The target is an ABM domain-containing protein. Its binding site spans a helix, neighboring strands and several loops, including the chain's C-terminal tail.

Target sequence: MIIEHVYLTIKPEQSQSFQQAFSQAKQVIAPMQGLNAVQLIKHLTDEHRYILLIFWDRLEDHTQGFRQSEAYQEWKALLHHFYDPFPTVEYYEPCMFMKIKEPPLAK

The starting binder is a helical miniprotein of 68 residues: SRAEIRRLRKRMFLGEATDEEIAELYRLIQEAERQGDPLAEKYFRVFYVLFGNHQLARRQAEEAARLR

Structure prediction before any mutation:
């Protein structure tokens, strides 16, 4: 599993519009082979700063699958105009997993 | 089965999974772990991300309902 990590800075006064566009982008990326999850986290005090995490089975699912798809063109059209400065993508692999308390729904 | 885990994970990703389906997904992952499936750790990691998203969406929906 590979984790795509992006620090995002969103243009002034566009944070709410960005979140709305991101909800649409979720539908665009959903059918992609190797996609496991997407997580968008917002900075506690700076409304314009986010971290995007995308969980892929393999790096090639992102670099050769998604990035070369028509879905990626739609993703770019929805999201890339919000970014200033334009972000750098970095790739991480899991190195440690510690099982925590079972979730309340685990029966 | 890995196919059923993928199916339920997709429903959970899209916000379409019921509480019963979420519980079933977790049970299937626990069974995969007991059977020595090398993907079990990945399944747990993904589940916790999707479950966090589910809980956040639930809180946001409840909050929106109170503001109407």
């Amino acid at each position: 599993m590979i984790i795509e990590h992006v620090y995002l800075t969103i243009k002034p006064e566009q944070s709410q519009s960005f979140q709305q566009a991101f909800s649409q982008a979720k539908q665009v990326i959903a059918p992609m082979q190797g996609l496991n999850a997407v997580q968008l986290i917002k900075h506690l005090t700076d409304e314009h700063r986010y971290i995007l995490l995308i969980f892929w089975d393999r790096l090639e699912d992102h670099t050769q699958g998604f990035r070369q798809s028509e879905a990626y063109q739609e993703w770019k059209a929805l999201l890339h105009h919000f970014y200033d400065p334009f972000p750098t993508v970095e790739y991480y692999e899991p190195c440690m997993f510690m099982k925590i308390k079972e979730p309340p729904l685990a029966k | 089965s890995r196919a059923e885990i993928r199916r339920l994970r997709k429903r959970m990703f899209l916000g379409e999974a019921t509480d019963e389906e979420i519980a079933e997904l977790y049970r299937l992952i626990q069974e995969a772990e007991r059977q020595g499936d090398p993907l079990a750790e990945k399944y747990f990691r993904v589940f916790y991300v999707l479950f966090g998203n589910h809980q956040l969406a639930r809180r946001q929906a409840e909050e929106a309902a109170r503001l109407r």

All structures and outcomes are computed rather than measured, so each comparison is a prediction of binding. Each variant is made from, and compared with, the best design so far, called the template.

At the start, Phe13 in the binder's helix 1 sits among target Lys26, Ala30, Leu35, Ala37 and Val38. Helix 2 meets the target's tail between Lys99 and Leu105. Helix 3 supplies most of the interface, covering the target strand from Asn36 to Gln39 and a largely nonpolar patch formed by Met1, Pro94 and Phe97.

The binder with R45I, in helix 3, is predicted to bind the target more avidly than the starting design. Arg45 rests against target Met1, Pro94 and Phe97 and hydrogen-bonds to the backbone of Met96. Isoleucine gives up that bond but keeps the other contacts. A compact hydrophobic side chain probably suits this patch better than a flexible, charged one that is costly to bury. This variant becomes the template.

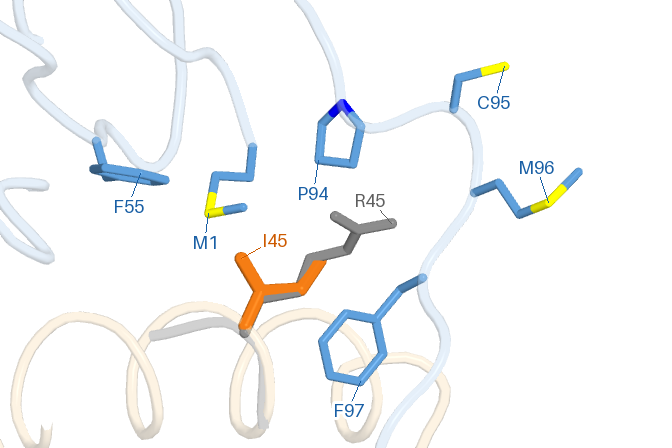
R45I near target Met1, Pro94, Met96 and Phe97, with the old side chain in gray, the new one in orange and target residues in blue. Only one of the repeated predictions is pictured each time, with dashes for its possible hydrogen bonds; the description keeps to bonds found in a majority of the models.

The modeled complex suggests that N53E, in helix 3, loosens binding relative to the template. Asn53 hydrogen-bonds to the backbone of target Val38, whereas glutamate only grazes Val38 and Gln39. Losing the bond is the likely cost, since glutamate is longer and lacks the amide's hydrogen-bond donor. Asn53 stays.

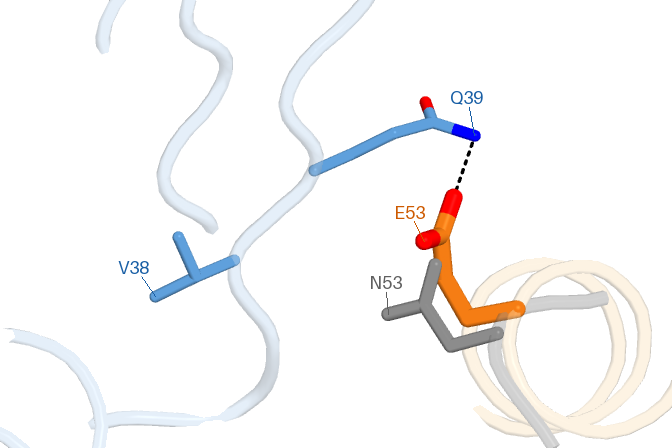
N53E beside target Val38 and Gln39.

Once R9Q is made in helix 1, the predicted interaction with the target is strengthened. Arg9 forms a hydrogen bond to target Asn36, while glutamine makes no lasting contact with the target, so the contacts do not explain the gain. R9Q joins R45I in the template.

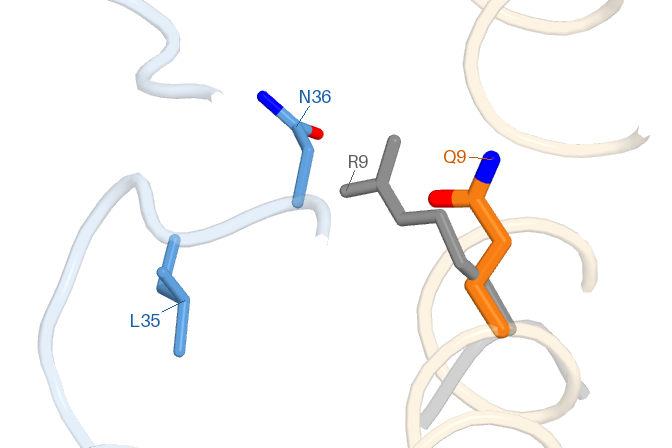
R9Q beside target Leu35 and Asn36.

The next variant pairs R6I in helix 1 with A23L in helix 2, and computed affinity is about maintained. Isoleucine loses both the hydrogen bond from Arg6 to target Asn36 and its salt bridge with Asp57. Leu23 settles against target Leu105, which alanine hardly reaches, and binder Asp19 also comes into contact with Leu105. The losses and gains may cancel, or each may matter little. The template is unchanged.

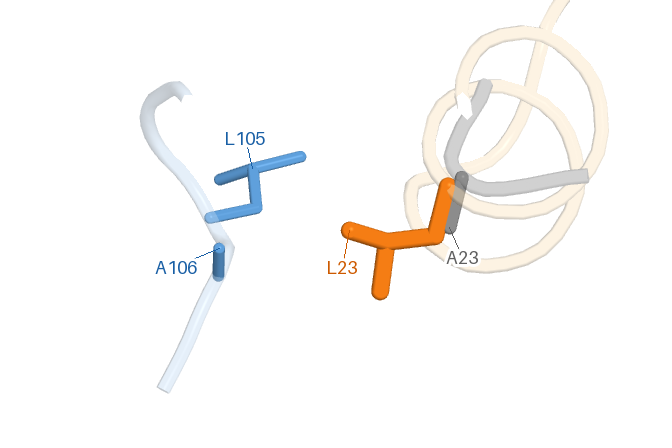
A23L beside target Leu105 and Ala106.

A23L, applied alone, yields a binder predicted to be roughly equivalent to the template. The larger side chain reaches target Pro104 and Leu105, and binder Asp19 again meets Leu105, but the added contact brings no clear benefit and the replacement is set aside. The similar result with and without R6I suggests that the polar contacts of Arg6 contribute little.

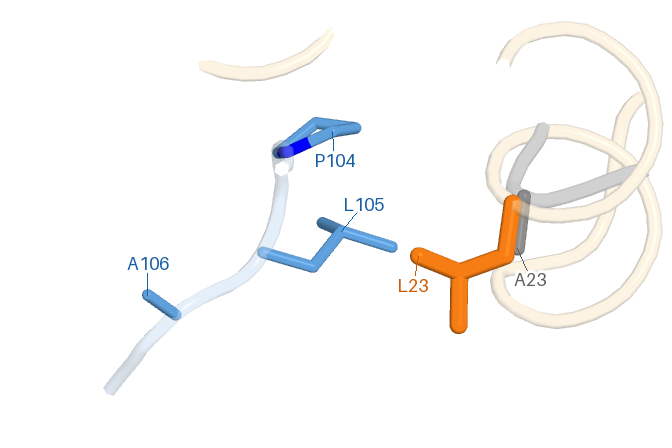
A23L with target Pro104, Leu105 and Ala106.

The binder with D19L in helix 2 and L50E and N53H in helix 3 is expected to bind far less avidly than the template. In the template, Asp19 has no stable target contact, Leu50 lies against target Ala37, and Asn53 bonds to the backbone of Val38. The variant cannot be placed reliably on the target, so its contacts are unknown. A charge beside the nonpolar Ala37 and disruption of the backbone bond are both plausible causes, but neither is isolated. All three replacements are dropped.

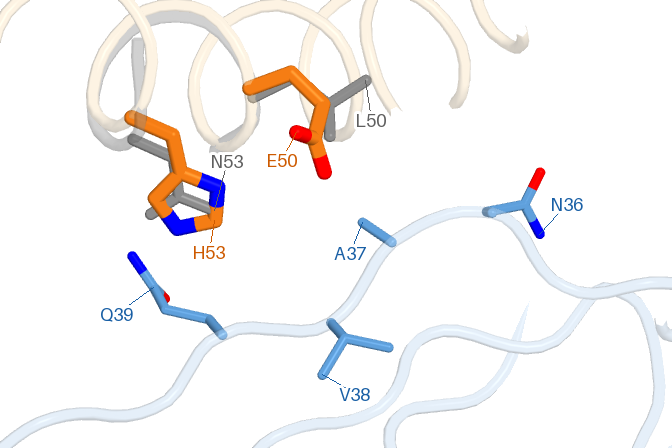
N53H and L50E along target Asn36, Ala37, Val38 and Gln39.

Modeling suggests that F51Y, in helix 3, does not appreciably change binding. Both aromatic rings lie against target Pro104 and Leu105, and the added hydroxyl makes no hydrogen bond to the target in this variant. The template keeps Phe51.

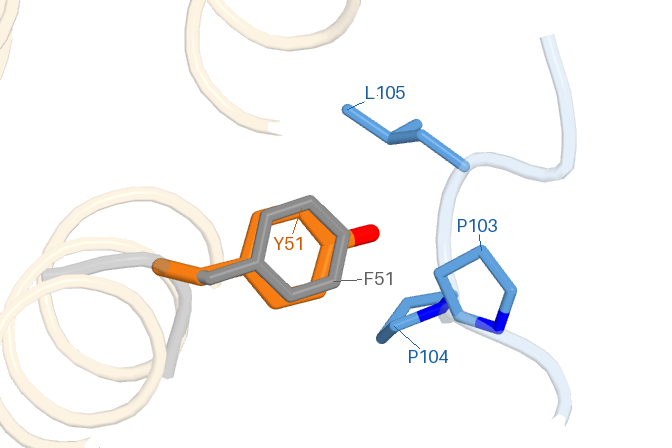
F51Y beside target Pro103, Pro104 and Leu105.

With Q55M made in helix 3, the modeled interaction remains much as in the template. Neither glutamine nor methionine engages the target consistently, so the extra hydrophobicity apparently has no surface to act on. The replacement is not adopted.

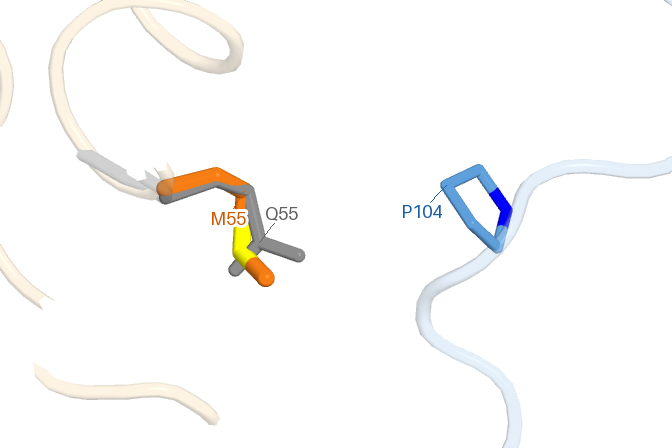
Q55M shown with target Pro104.

For N53F, in helix 3, predicted affinity is sharply worsened. Phenylalanine cannot reproduce the hydrogen bond from Asn53 to the backbone of target Val38, and its ring may be too bulky beside the strand. No dependable bound arrangement emerges to confirm this. Together with N53E, the result points to a need for a small, neutral hydrogen-bonding group, and Asn53 is retained.

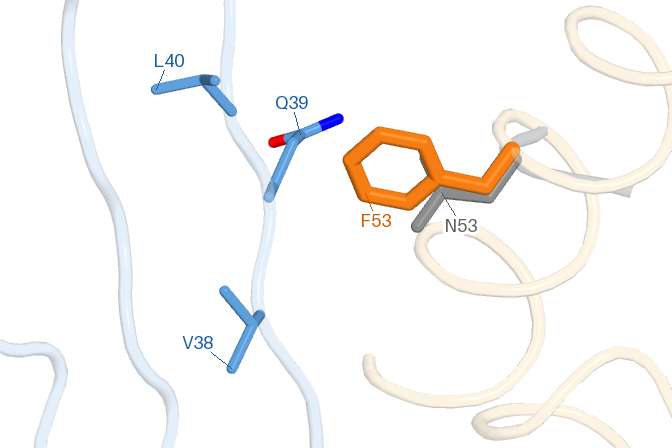
N53F beside target Val38, Gln39 and Leu40.

Y26V, applied to helix 2, yields a binder computed to be on a par with the template. Tyr26 contacts target Pro103, and valine keeps that contact while adding Ala106. Meanwhile, binder Phe51 loses touch with target Leu105. Nonpolar contact along the tail seems to be redistributed without net gain, and Tyr26 remains.

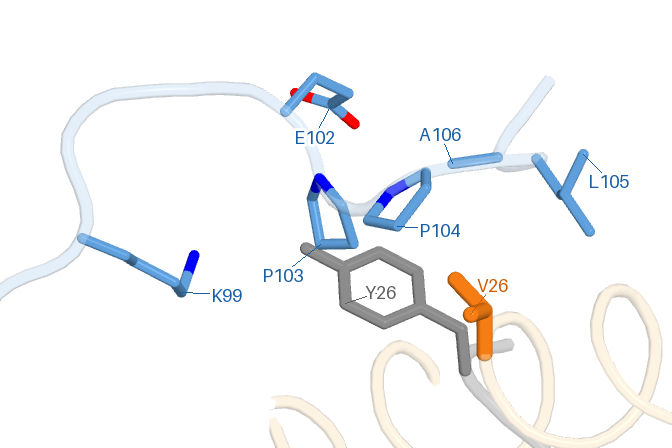
Y26V near the target's tail, including Pro103, Leu105 and Ala106.

The binder with V46Q, in helix 3, is predicted to bind much less avidly than the template. Val46 fits against target Asn36, whereas the glutamine variant has no trustworthy placement on the target. A longer, polar side chain may be hard to accommodate where the helix crosses the target strand. Val46 is kept.

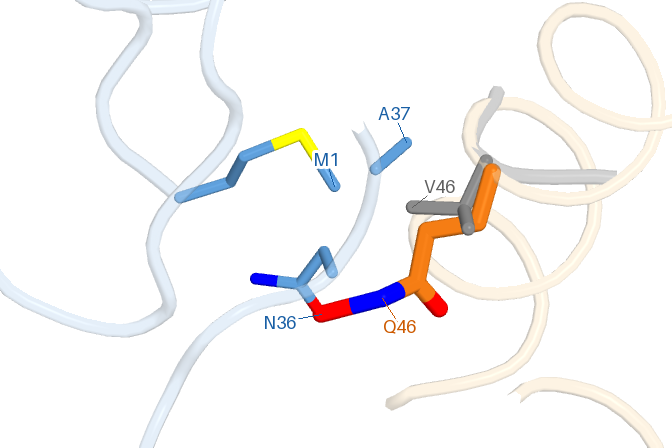
V46Q near target Met1, Asn36 and Ala37.

The modeled complex suggests that combining A23L and F51Y tightens binding. Where Ala23 only brushes target Leu105, Leu23 covers Pro104 and Leu105, and binder Asp19 gains contact with Leu105. Tyr51 keeps the ring contacts of Phe51 with Pro104 and Leu105 and now hydrogen-bonds to the Leu105 backbone. Neither replacement helps alone, and neither single variant has this bond. One interpretation is that leucine holds the tail where the tyrosine hydroxyl can reach it. Both enter the template, alongside R45I and R9Q.

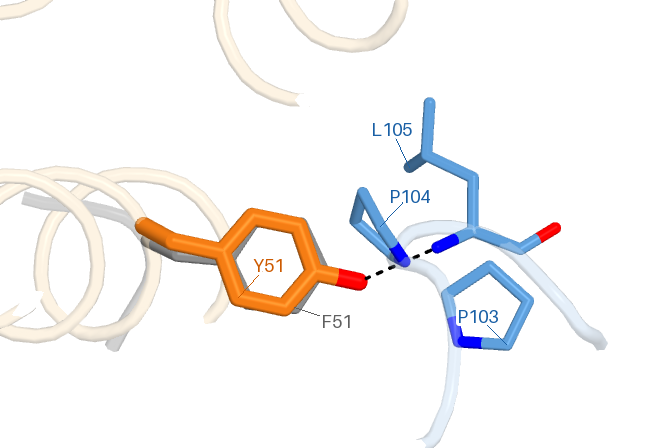
F51Y with target Pro103, Pro104 and Leu105.

Once Q9R in helix 1 and F44Y and N53E in helix 3 are made together, the predicted interaction is severely undermined. Arg9 regains a hydrogen bond to target Asn36, which Gln9 only skims. Tyr44 keeps the contacts of Phe44 with target Phe97 and Lys99, and binder Tyr48 picks up target Ile100. Glu53, however, loses the bond to the Val38 backbone and scarcely meets Val38 and Gln39. N53E is the likeliest cause because it is also unfavorable alone. The template stands.

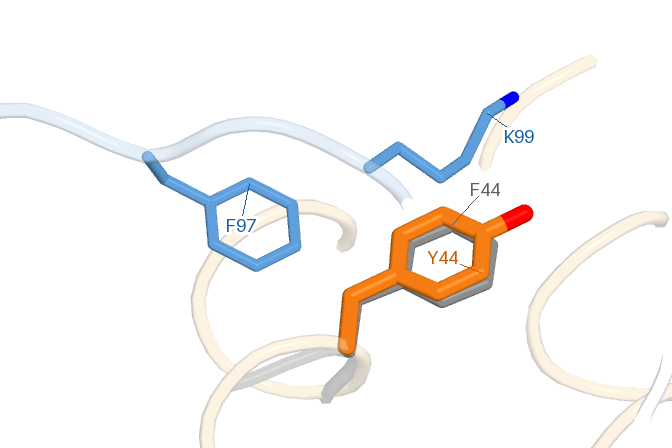
F44Y beside target Phe97 and Lys99.

Another variant combines Q9R and F44Y with R6E in helix 1, and computed affinity is improved. Glu6 forfeits the salt bridge from Arg6 to target Asp57 and makes no persistent target contact. Arg9 lies along target Asn36 and bonds to its backbone, replacing the marginal contact of Gln9. Tyr44 stays against target Phe97 and Lys99. Elsewhere, binder Tyr48 gains both packing and a backbone hydrogen bond with target Ile100, while binder Tyr26 leaves Pro103.

The new backbone bonds may account for the gain, but no single replacement can be credited. Since removing Arg9 is favorable in an earlier template, its value may depend on its neighbors. All three replacements are carried forward.

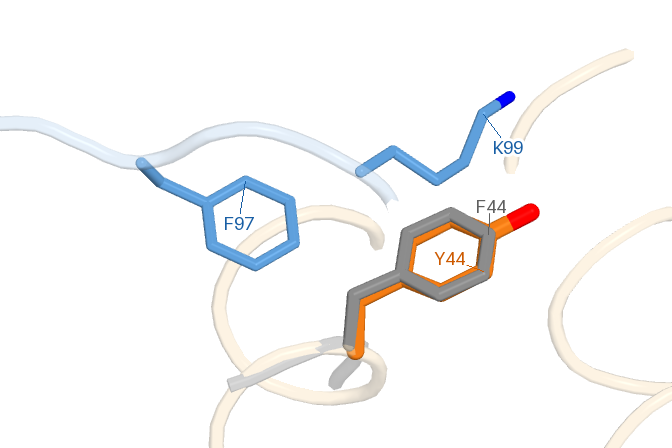
F44Y with target Phe97 and Lys99.

F13G, L23P and I45V, in helices 1, 2 and 3 respectively, yield a far looser predicted binder. The bound position is too uncertain to assign new contacts. Glycine removes the Phe13 ring from between the target's helix and strand, proline may distort helix 2 where Leu23 meets target Pro104 and Leu105, and valine offers less surface than Ile45 to target Met1, Pro94 and Phe97. Any of these could contribute, and none is kept.

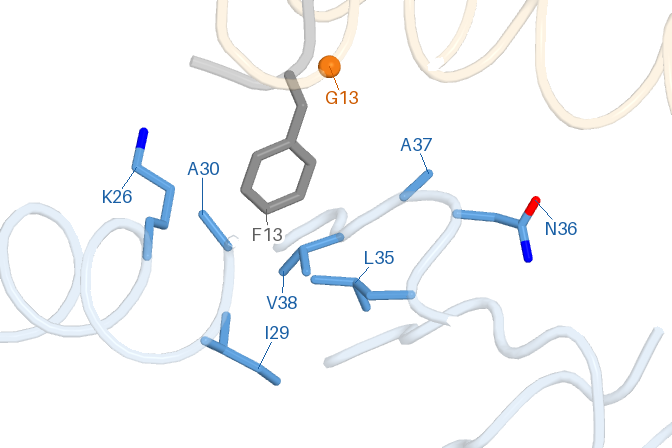
F13G among target Lys26, Ala30, Leu35, Ala37 and Val38.

The binder with V46N, in helix 3, is expected to bind less avidly than the template. Asparagine keeps valine's contact with target Asn36 and adds a hydrogen bond to it, while binder Ile45 gains target Phe55. As with V46Q, burying a polar amide may cost more than it returns, even when a hydrogen bond forms. Val46 stays.

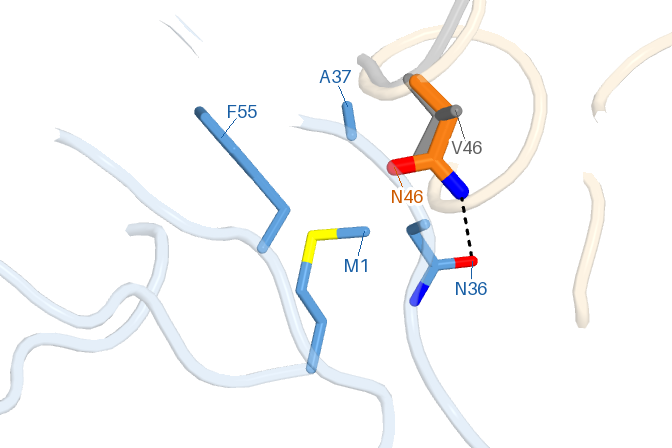
V46N near target Met1, Asn36, Ala37 and Phe55.

Modeling suggests that Y26R in helix 2, with V46R and L50I in helix 3, greatly loosens binding. Arg26 contacts target Pro103, whereas Tyr26 in this template contacts Pro104. Arg46 remains against target Asn36 and adds a hydrogen bond, and Ile50 meets Ala37 as leucine does. Binder Phe47 loses target Pro104, and Tyr51 loses its bond to the Leu105 backbone. The disturbed tail contacts and another polar residue at position 46 are both plausible causes, though their effects cannot be separated. The variant is discarded.

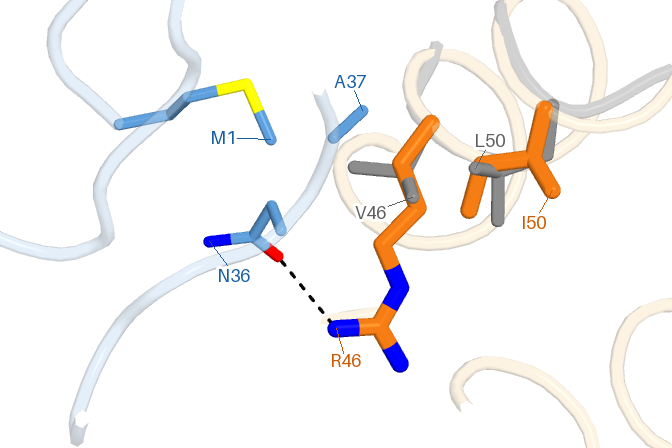
V46R and L50I near target Met1, Asn36 and Ala37.

Once D19V is made in helix 2, the modeled interaction is weakened. Asp19 touches target Leu105, while valine meets Ala106 instead. Binder Tyr26 gains target Pro103 and Tyr51 gains a bond to the Pro104 backbone, but binder Leu23 and Phe47 both lose contact with Pro104. The tail appears to shift, and the lost packing may outweigh the gains. Asp19 is retained.

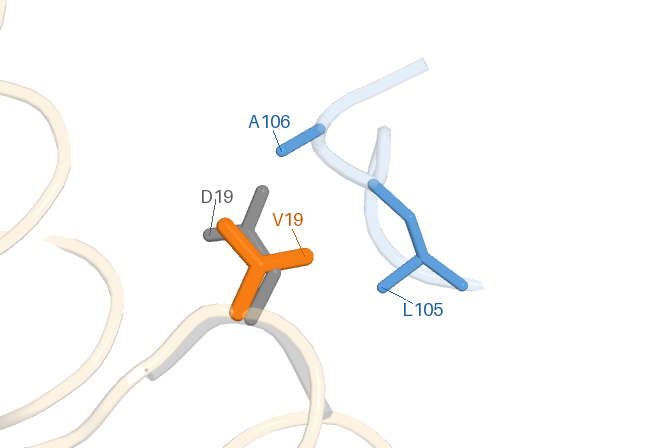
D19V beside target Leu105 and Ala106.

The best design overall is the template produced by R6E, Q9R and F44Y. It differs from the start by R6E, A23L, F44Y, R45I and F51Y, with position 9 restored to arginine. It is predicted to bind far better than the starting design, and its interface is modeled with confidence.

Final sequence: SRAEIERLRKRMFLGEATDEEILELYRLIQEAERQGDPLAEKYYIVFYVLYGNHQLARRQAEEAARLR

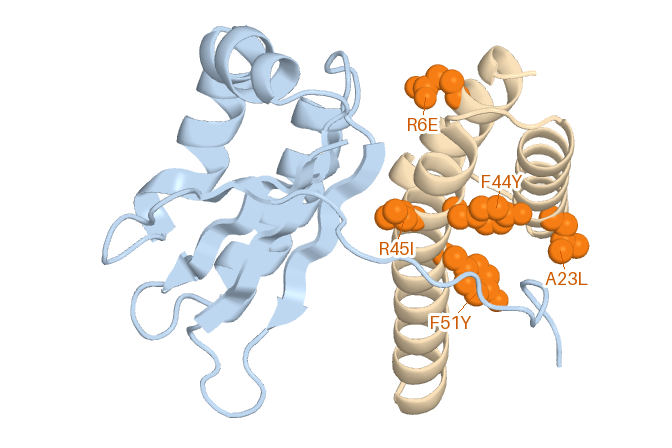
The final complex, with the target in pale blue, the binder in pale orange and side chains that differ from the start as orange spheres.

The predictions favor a largely nonpolar interface supported by hydrogen bonds to the target's backbone. On helix 3, they favor isoleucine at 45 against target Met1, Pro94 and Phe97, a small hydrophobic valine at 46 against Asn36, and asparagine at 53 for the Val38 backbone. Binder Phe13, Val49 and Leu50 complete this surface, and Glu33 and Lys42 form salt bridges with target Lys99 and Asp57 respectively, although none of these is tested alone.

Along the target's tail, the predictions favor binder Leu23 and Tyr51 as a pair against Pro104 and Leu105, with Asp19 left in place. Binder Glu6, Arg9 and Tyr44 are favored as a set, accompanied by backbone bonds from Arg9 to target Asn36 and from Tyr48 to target Ile100. Binder positions 26 and 55 tolerate the single replacements tried. The predictions argue against polar or charged residues at 46, glutamate or a bulky ring at 53, and changes that pull the binder's nonpolar side chains away from target Pro104.